Designing an antibody against a GspE N-terminal domain

An arginine, long and positively charged, sits beside a tryptophan on one helix of the target, a type II secretion system protein GspE N-terminal domain-containing protein from Solirubrobacterales. The binder is an antibody Fv. All structures and effects on binding are a prediction model's presumably reasonable guesses, not measurements.

Target, possibly one domain of the protein: MDDALGIALAANLPYTGLRGFDVDARLWRYVPLQLALKERVVPLTLVADELKVAAAHADPDLSALRTHFPNLRIGVVIAPAAEIDAALARVQGPQDA

Starting design: VH: EVQLQQSGAELVKPGASVKLSCTASGFTSKYQNLHWVKQRPEQGLEWIGRIDLFDGETKYDPKFQGKATITADTSSNSAYLQLSSLTSEDTAVYYCSRSLNTIALDYWGQGTLVTVSA VL: DIQMTQSPSSLSASLGGKVTITCKASQDVHGFLAWYQHKPGKGPRLLIHYGDTLQPGIPSRFSGSGSGRDYSFSISNLEPEDIATYYCLQYFFTYTFGGGTKLEIK

Predicted complex (target, then binder):
Amino acid sequence: MDDALGIALAANLPYTGLRGFDVDARLWRYVPLQLALKERVVPLTLVADELKVAAAHADPDLSALRTHFPNLRIGVVIAPAAEIDAALARVQGPQDA
Amino acid sequence: EVQLQQSGAELVKPGASVKLSCTASGFTSKYQNLHWVKQRPEQGLEWIGRIDLFDGETKYDPKFQGKATITADTSSNSAYLQLSSLTSEDTAVYYCSRSLNTIALDYWGQGTLVTVSA
Amino acid sequence: DIQMTQSPSSLSASLGGKVTITCKASQDVHGFLAWYQHKPGKGPRLLIHYGDTLQPGIPSRFSGSGSGRDYSFSISNLEPEDIATYYCLQYFFTYTFGGGTKLEIK
Repeated sequence: MDDALGIALAANLPYTGLRGFDVDARLWRYVPLQLALKERVVPLTLVADELKVAAAHADPDLSALRTHFPNLRIGVVIAPAAEIDAALARVQGPQDA
Repeated sequence: EVQLQQSGAELVKPGASVKLSCTASGFTSKYQNLHWVKQRPEQGLEWIGRIDLFDGETKYDPKFQGKATITADTSSNSAYLQLSSLTSEDTAVYYCSRSLNTIALDYWGQGTLVTVSA
Repeated sequence: DIQMTQSPSSLSASLGGKVTITCKASQDVHGFLAWYQHKPGKGPRLLIHYGDTLQPGIPSRFSGSGSGRDYSFSISNLEPEDIATYYCLQYFFTYTFGGGTKLEIK
């Protein structure tokens, strides 16, 4: 919590909590899970060609998405790393252990 | 525990259609896609297409547009591959496979042989 | 469409040796590259995904590397059960197999 808020303030980025957040399953078509795991991001919304992602760090490398979706704007929202990791674990399911 | 069981071999005549099945068990995630892959005798693997089990959205390799139709039945945890207007070029083993949200194809069925013979 | 060029198409090697197979994509696939082992009568077996990540249960003598358009796969300390055909698969939003490499052990 404190680390994420500090990261957001230092980067001048918005902050959100993810406790209880359930990602719309269709958003995972836009963010491959292996990229999400590597960059520690979770898709939040896609509205009017802006994809908002929750991120543990201020500068996730999402250049692959811009290559495949050249008209997609990507907005970063900082979230607690533990909550991002929990959301990613729910997508993978038990057989990924 | 994750398993993909495919239907049995088919012997069919040119011009006919065939429908192959793949039944998934042990799948707990709502983010699953089922894929179909073709292998002709002494040839490599060719991706046909996939269906998203969440909402039924399909994607196909352009080479298989009009040849292949992929459907799913969530009540039986099954996906189907229908092949139309069969020719000798459709003689092949057809595999089903699984991915999670565009992850690599990690689980595979045993394959179904389709033989197209006059 | 992304095309995959896999080399070589066949190779022969000695037990205990090492082999390397390559795949080149027609465009950047951003690490979304997997390697499969395929034996007659069975479904393909995923060995490596995301360029270099070993699937659980796969021996460490299998390895992958590469980035961008250029990827390599190696088997060290070759064993008789490694006789198979090997395929790369790019899976960056679409799916394309390489042409395959038939491995024989002499």

Numbering is sequential along each chain. Binder residues are marked heavy or light, and all others are the target's. At the start, heavy CDR-H2 sets three acidic side chains around Arg29, CDR-H3 meets Trp28, Leu33 and Gln34, and light CDR-L3 covers a patch around Pro32 and His68. Only variants that improve on the best design so far are carried forward.

Problem: What does tyrosine in place of heavy Glu57, in CDR-H2, do?

Solution: Computed binding goes up, and the replacement is kept. A salt bridge to Arg29 disappears, but the ring still lies against that arginine, and heavy Thr28, Leu100 and Thr102 gain contacts. With two other acids nearby, a broad surface may be worth more than a third charge.

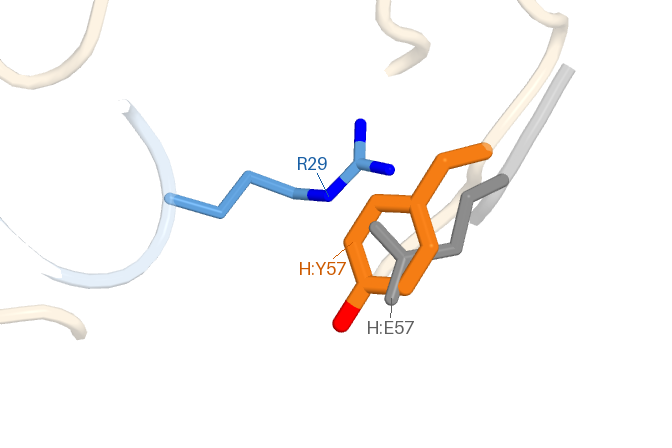
Tyrosine in place of heavy Glu57 beside Arg29, with the old side chain gray, the new one orange and the target blue. Throughout, dashed lines are the polar contacts of just the one model drawn; the text counts only contacts that most of the models share.

Problem: What follows from proline in place of heavy Asn101, asparagine in place of heavy Thr102 and isoleucine in place of light His30?

Solution: The predicted effect is neutral. In CDR-H3, the proline and asparagine add hydrogen bonds to the backbones of Leu33 and Trp28. The CDR-L1 isoleucine keeps Ala64 but loses Thr67, and light Tyr91 lets go of Gln34, so gains and losses may cancel.

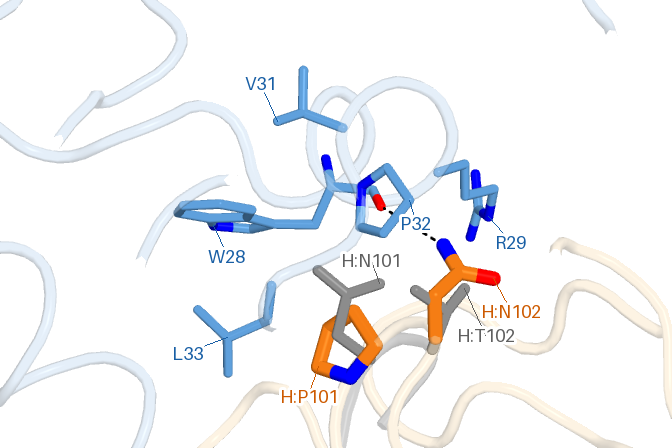
Proline and asparagine at heavy 101 and 102, near Trp28, Pro32 and Leu33.

Problem: How does a variant fare with arginine in place of heavy Tyr31, threonine in place of heavy Asp52 and proline in place of heavy Ile103?

Solution: It takes a large predicted loss and cannot be placed reliably on the target. Previously the tyrosine lay against Ala25, Trp28 and Val91, the aspartate paired with Arg29, and the isoleucine met Leu33 and Gln34. All three heavy loops change together, so no single replacement can be blamed.

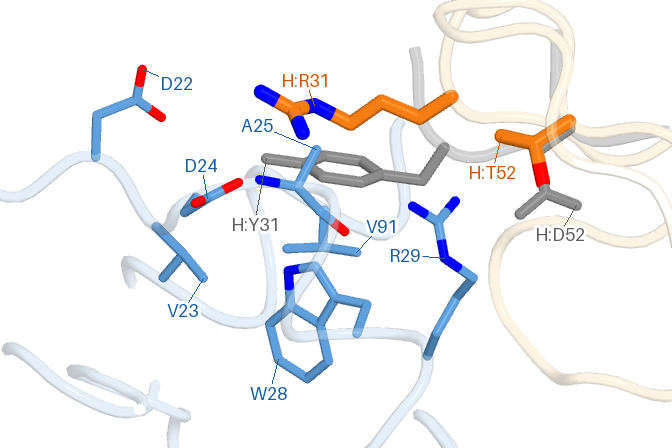
Arginine and threonine at heavy 31 and 52, laid onto the earlier pose near Ala25, Trp28, Arg29 and Val91.

Problem: What about isoleucine in place of heavy Phe54, in CDR-H2?

Solution: Computed binding holds about level. Isoleucine keeps Ala25 but not Arg26, and other contacts lapse, including heavy Lys30's salt bridge to Asp22. The ring appears dispensable.

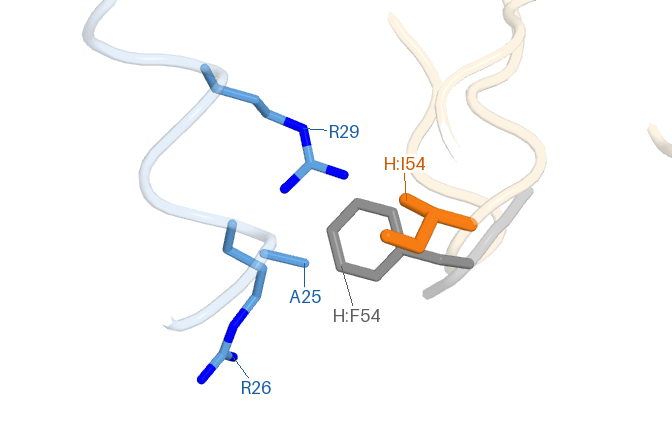
Isoleucine in place of heavy Phe54, near Ala25, Arg26 and Arg29.

Problem: What comes of tryptophan in place of light Phe92, in CDR-L3?

Solution: The predicted effect is positive, and this becomes the best design so far. Phenylalanine touched Ala64 and His68, whereas tryptophan spans Ala64 and Pro32. Its larger ring plausibly suits the nonpolar proline, outweighing a few lost heavy-chain contacts.

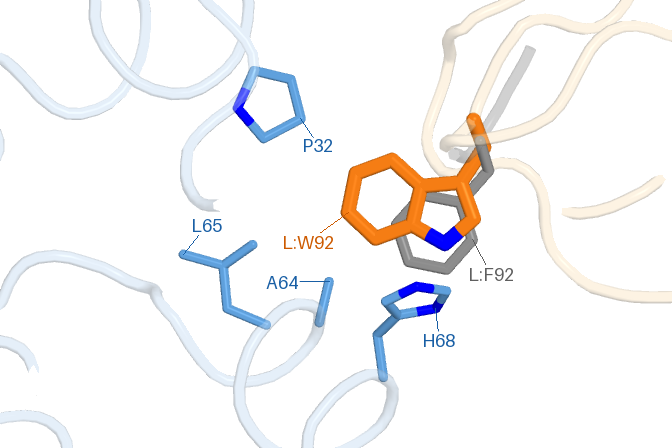
Tryptophan in place of light Phe92, near Pro32, Ala64 and His68.

Problem: How does leucine in place of heavy Tyr31, in CDR-H1, compare?

Solution: Predicted binding is about the same, so tyrosine stays. Leucine gives up a hydrogen bond to Asp22 but still covers Ala25, Trp28 and Val91, suggesting that nonpolar contact is enough here.

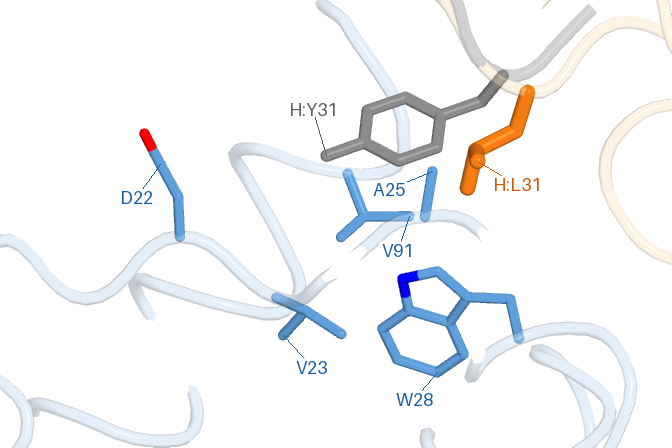
Leucine in place of heavy Tyr31, near Asp22, Ala25, Trp28 and Val91.

Problem: What happens with aspartate in place of heavy Tyr57, glutamine in place of light Tyr50 and asparagine in place of light Phe93?

Solution: Computed binding drops steeply, and the antibody sits differently. Heavy 57 leaves Arg29, and light 50 moves from Gln34 to His68 and Phe69. Light 93, once nestled among Tyr30, Pro32, Leu65, His68 and Phe69, now meets Leu33. Trading three rings for polar groups probably removes packing that held the pose, though their shares are unknown.

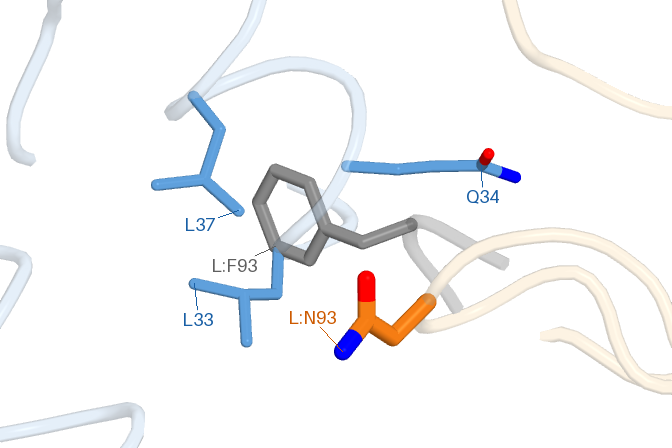
Asparagine in place of light Phe93 near Leu33, Gln34 and Leu37, with the old binder laid onto the new pose.

Problem: What results from leucine in place of heavy Tyr31, valine in place of heavy Asn101 and serine in place of heavy Ile103?

Solution: This is a predicted gain, and all three are kept. Leucine rests on Ala25 and Val91, valine on Trp28 and serine on Leu33, each touching less than its predecessor. However, heavy Thr28 reaches Pro94, heavy Thr102 reaches Pro32, and heavy Ser29 hydrogen-bonds to Val91's backbone. The loops may settle better together; leucine alone brought no gain.

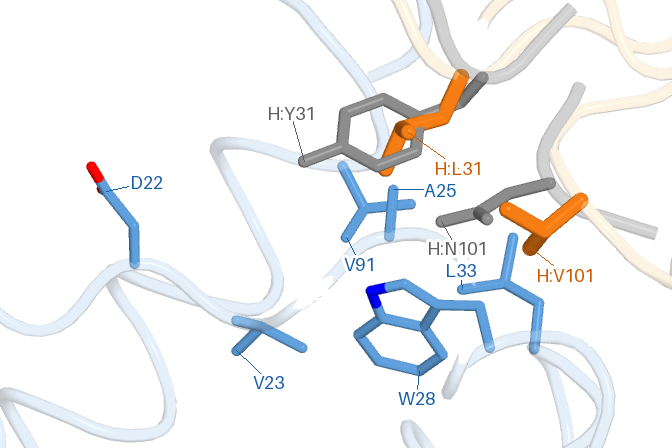
Leucine and valine at heavy 31 and 101, near Ala25, Trp28, Leu33 and Val91.

Problem: What does valine in place of light Trp92 do?

Solution: The predicted effect is negative. Tryptophan by now touches Pro32, Leu35, Ala64 and His68, while valine retains only His68. It seems too short to span the patch.

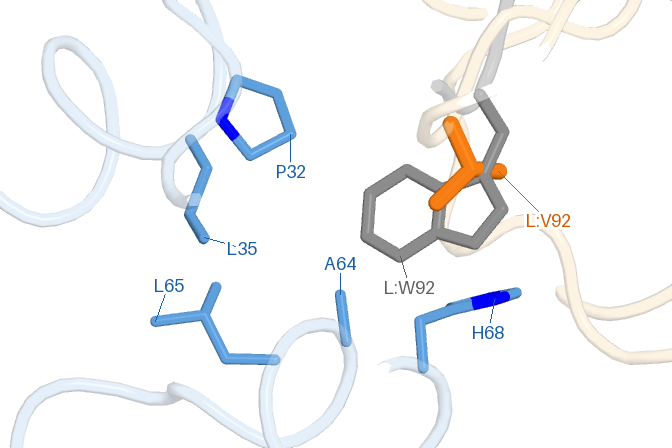
Valine in place of light Trp92, near Pro32, Leu35, Ala64 and His68.

Problem: And phenylalanine in place of light Tyr50, in CDR-L2?

Solution: Computed binding hardly moves. Either ring lies against Gln34 and Lys38, so the hydroxyl appears to add little.

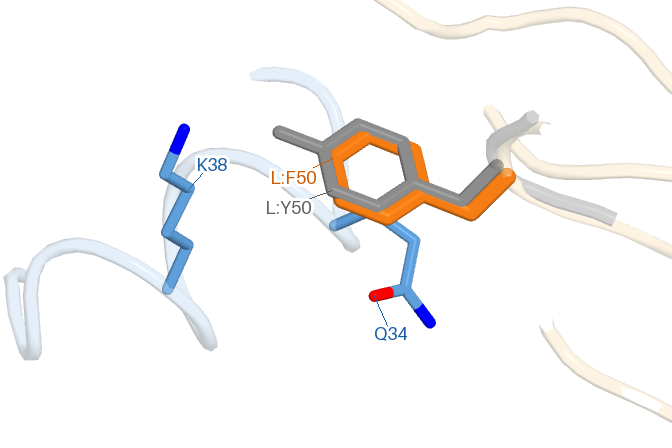
Phenylalanine in place of light Tyr50, beside Gln34 and Lys38.

Problem: What is the effect of glutamine in place of heavy Arg98, in CDR-H3?

Solution: There is no clear predicted change, which fits a position where neither side chain keeps a lasting hold on the target.

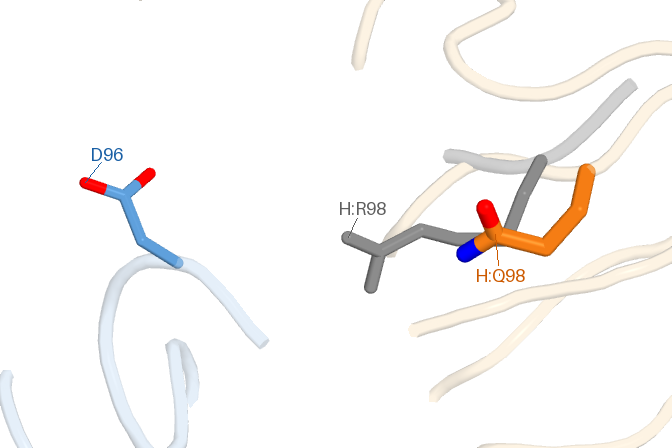
Glutamine in place of heavy Arg98, with Asp96.

Problem: What follows from alanine in place of heavy Arg50, glutamate in place of heavy Asp52 and tyrosine in place of heavy Asp55?

Solution: Predicted binding stays about even. Alanine removes a like charge near Arg29, and glutamate preserves one salt bridge to it. Tyrosine gives up the other and settles on Ala25 and Arg26, while heavy Phe54 loses its contacts. Reduced repulsion may offset these losses.

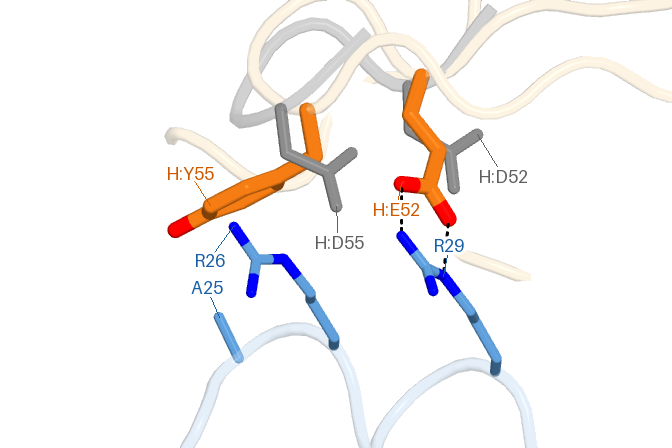
Glutamate and tyrosine at heavy 52 and 55, near Ala25, Arg26 and Arg29.

Problem: How does leucine in place of light Trp92 fare?

Solution: Computed binding goes down. Leucine loses Pro32 and Leu35 and only grazes Ala64 and His68. Being hydrophobic is apparently insufficient without a ring's breadth.

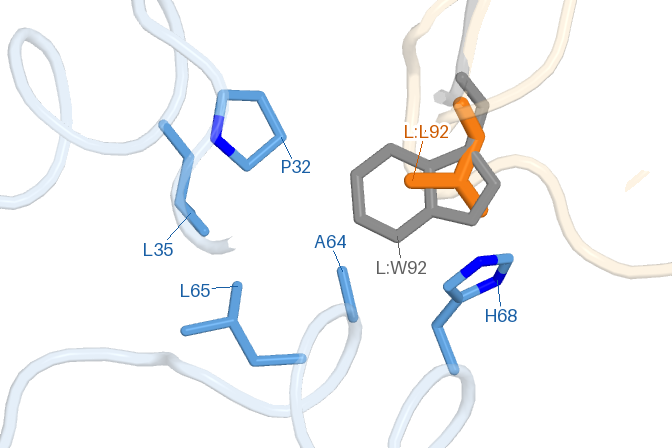
Leucine in place of light Trp92, near Pro32, Leu35, Ala64 and His68.

Problem: What about phenylalanine in place of heavy Tyr107, serine in place of light Tyr50 and tyrosine in place of light Trp92?

Solution: Together their predicted effect is neutral. Heavy 107 loses a marginal touch on Asp96, and serine leaves Lys38 and only skims Gln34. The new tyrosine loses Pro32 and Leu35 but rests on Ala64 and His68 and hydrogen-bonds to their backbones, which may compensate.

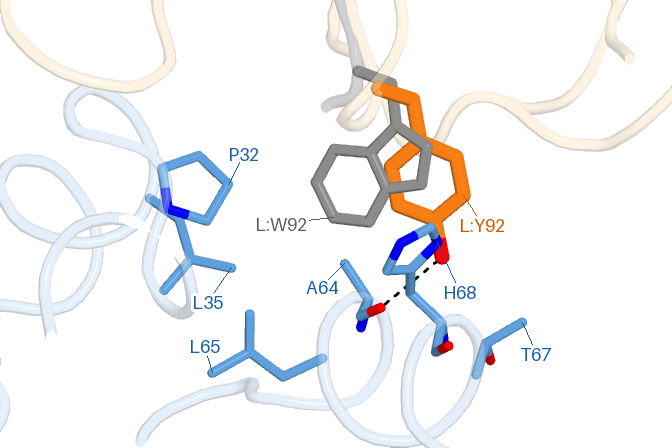
Tyrosine in place of light Trp92, near Pro32, Ala64 and His68.

Problem: What comes of isoleucine in place of heavy Tyr107, in CDR-H3?

Solution: Computed binding is essentially unchanged. Tyrosine only brushed Asp96 and isoleucine makes no persistent contact, so the position looks peripheral.

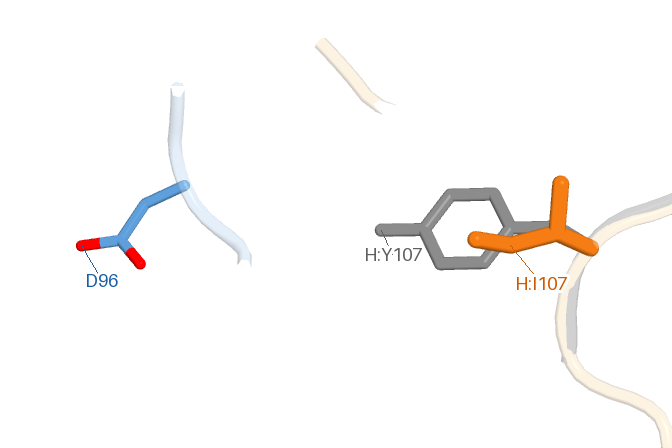
Isoleucine in place of heavy Tyr107, with Asp96.

Problem: What does glutamate in place of heavy Ser29, in CDR-H1, do?

Solution: Neither gain nor loss is predicted. The hydrogen bond to Val91's backbone gives way to glancing contact with Val91, Gln92 and Gly93. Heavy Leu31 picks up Trp28, perhaps making up the difference.

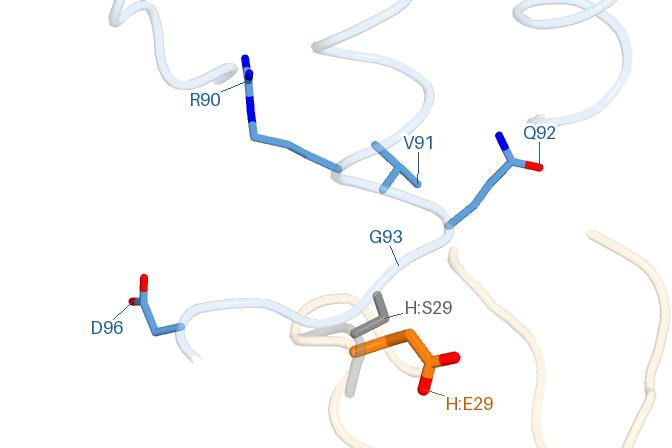
Glutamate in place of heavy Ser29, near Val91, Gln92 and Gly93.

Problem: What happens with alanine in place of heavy Phe27, glutamate in place of heavy Asp55 and methionine in place of light Trp92?

Solution: The predicted loss is large. Glutamate keeps the Arg29 salt bridge, but methionine scarcely reaches Pro32 and Ala64 and loses Leu35 and His68, echoing the other nonaromatic replacements there. Heavy Phe27 had no stable target contact, though it may support CDR-H1 from within. The contributions cannot be separated.

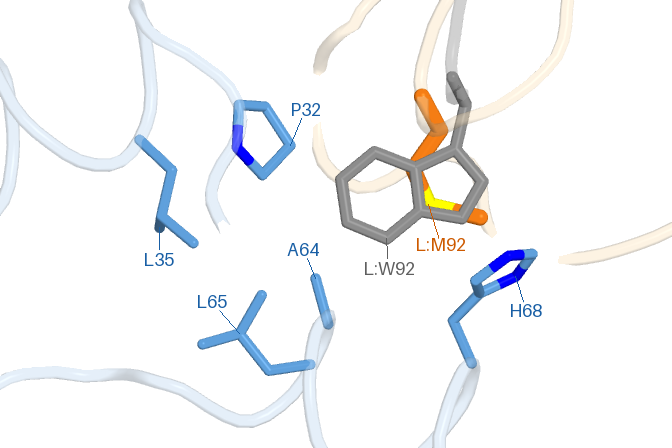
Methionine in place of light Trp92, near Pro32, Leu35, Ala64 and His68.

The best design overall carries heavy Leu31, Tyr57, Val101 and Ser103 with light Trp92. It shows a large predicted gain over the start, and its interface is modelled with confidence.

Final design: VH: EVQLQQSGAELVKPGASVKLSCTASGFTSKLQNLHWVKQRPEQGLEWIGRIDLFDGYTKYDPKFQGKATITADTSSNSAYLQLSSLTSEDTAVYYCSRSLVTSALDYWGQGTLVTVSA VL: DIQMTQSPSSLSASLGGKVTITCKASQDVHGFLAWYQHKPGKGPRLLIHYGDTLQPGIPSRFSGSGSGRDYSFSISNLEPEDIATYYCLQYWFTYTFGGGTKLEIK

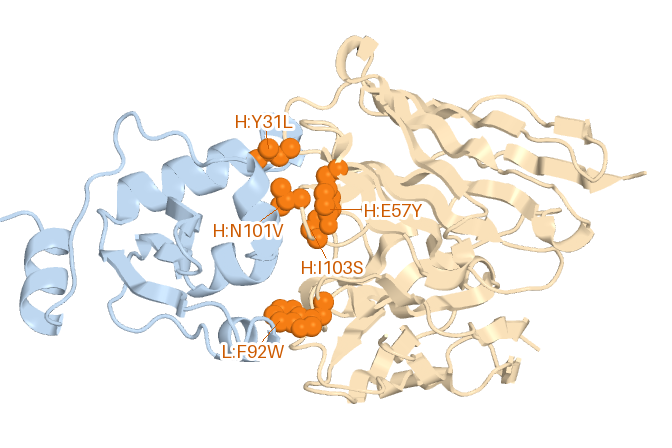
The whole final complex, with the target pale blue, the binder pale orange and side chains that differ from the start as orange spheres.

Against this target, the predictions favor aromatic rings in CDR-L3, over the patch around Pro32, Ala64 and His68. At light 92, tryptophan beats phenylalanine, valine and leucine, and tyrosine is tolerated in one combination. Light Phe93 makes broad contact beside it, although it is never replaced alone. Around Arg29, they favor tyrosine at heavy 57 with an acid nearby, as at heavy 52. Along Ala25, Trp28, Leu33 and Val91, they favor nonpolar heavy Leu31 together with compact heavy Val101 and Ser103.

Heavy 29, 54, 98 and 107 and the hydroxyl of light Tyr50 appear to allow some freedom. The predictions argue against nonaromatic side chains at light 92, against making several interface rings polar at once, and against combining a charge at heavy 31 with loss of the heavy 52 acid and a proline at heavy 103.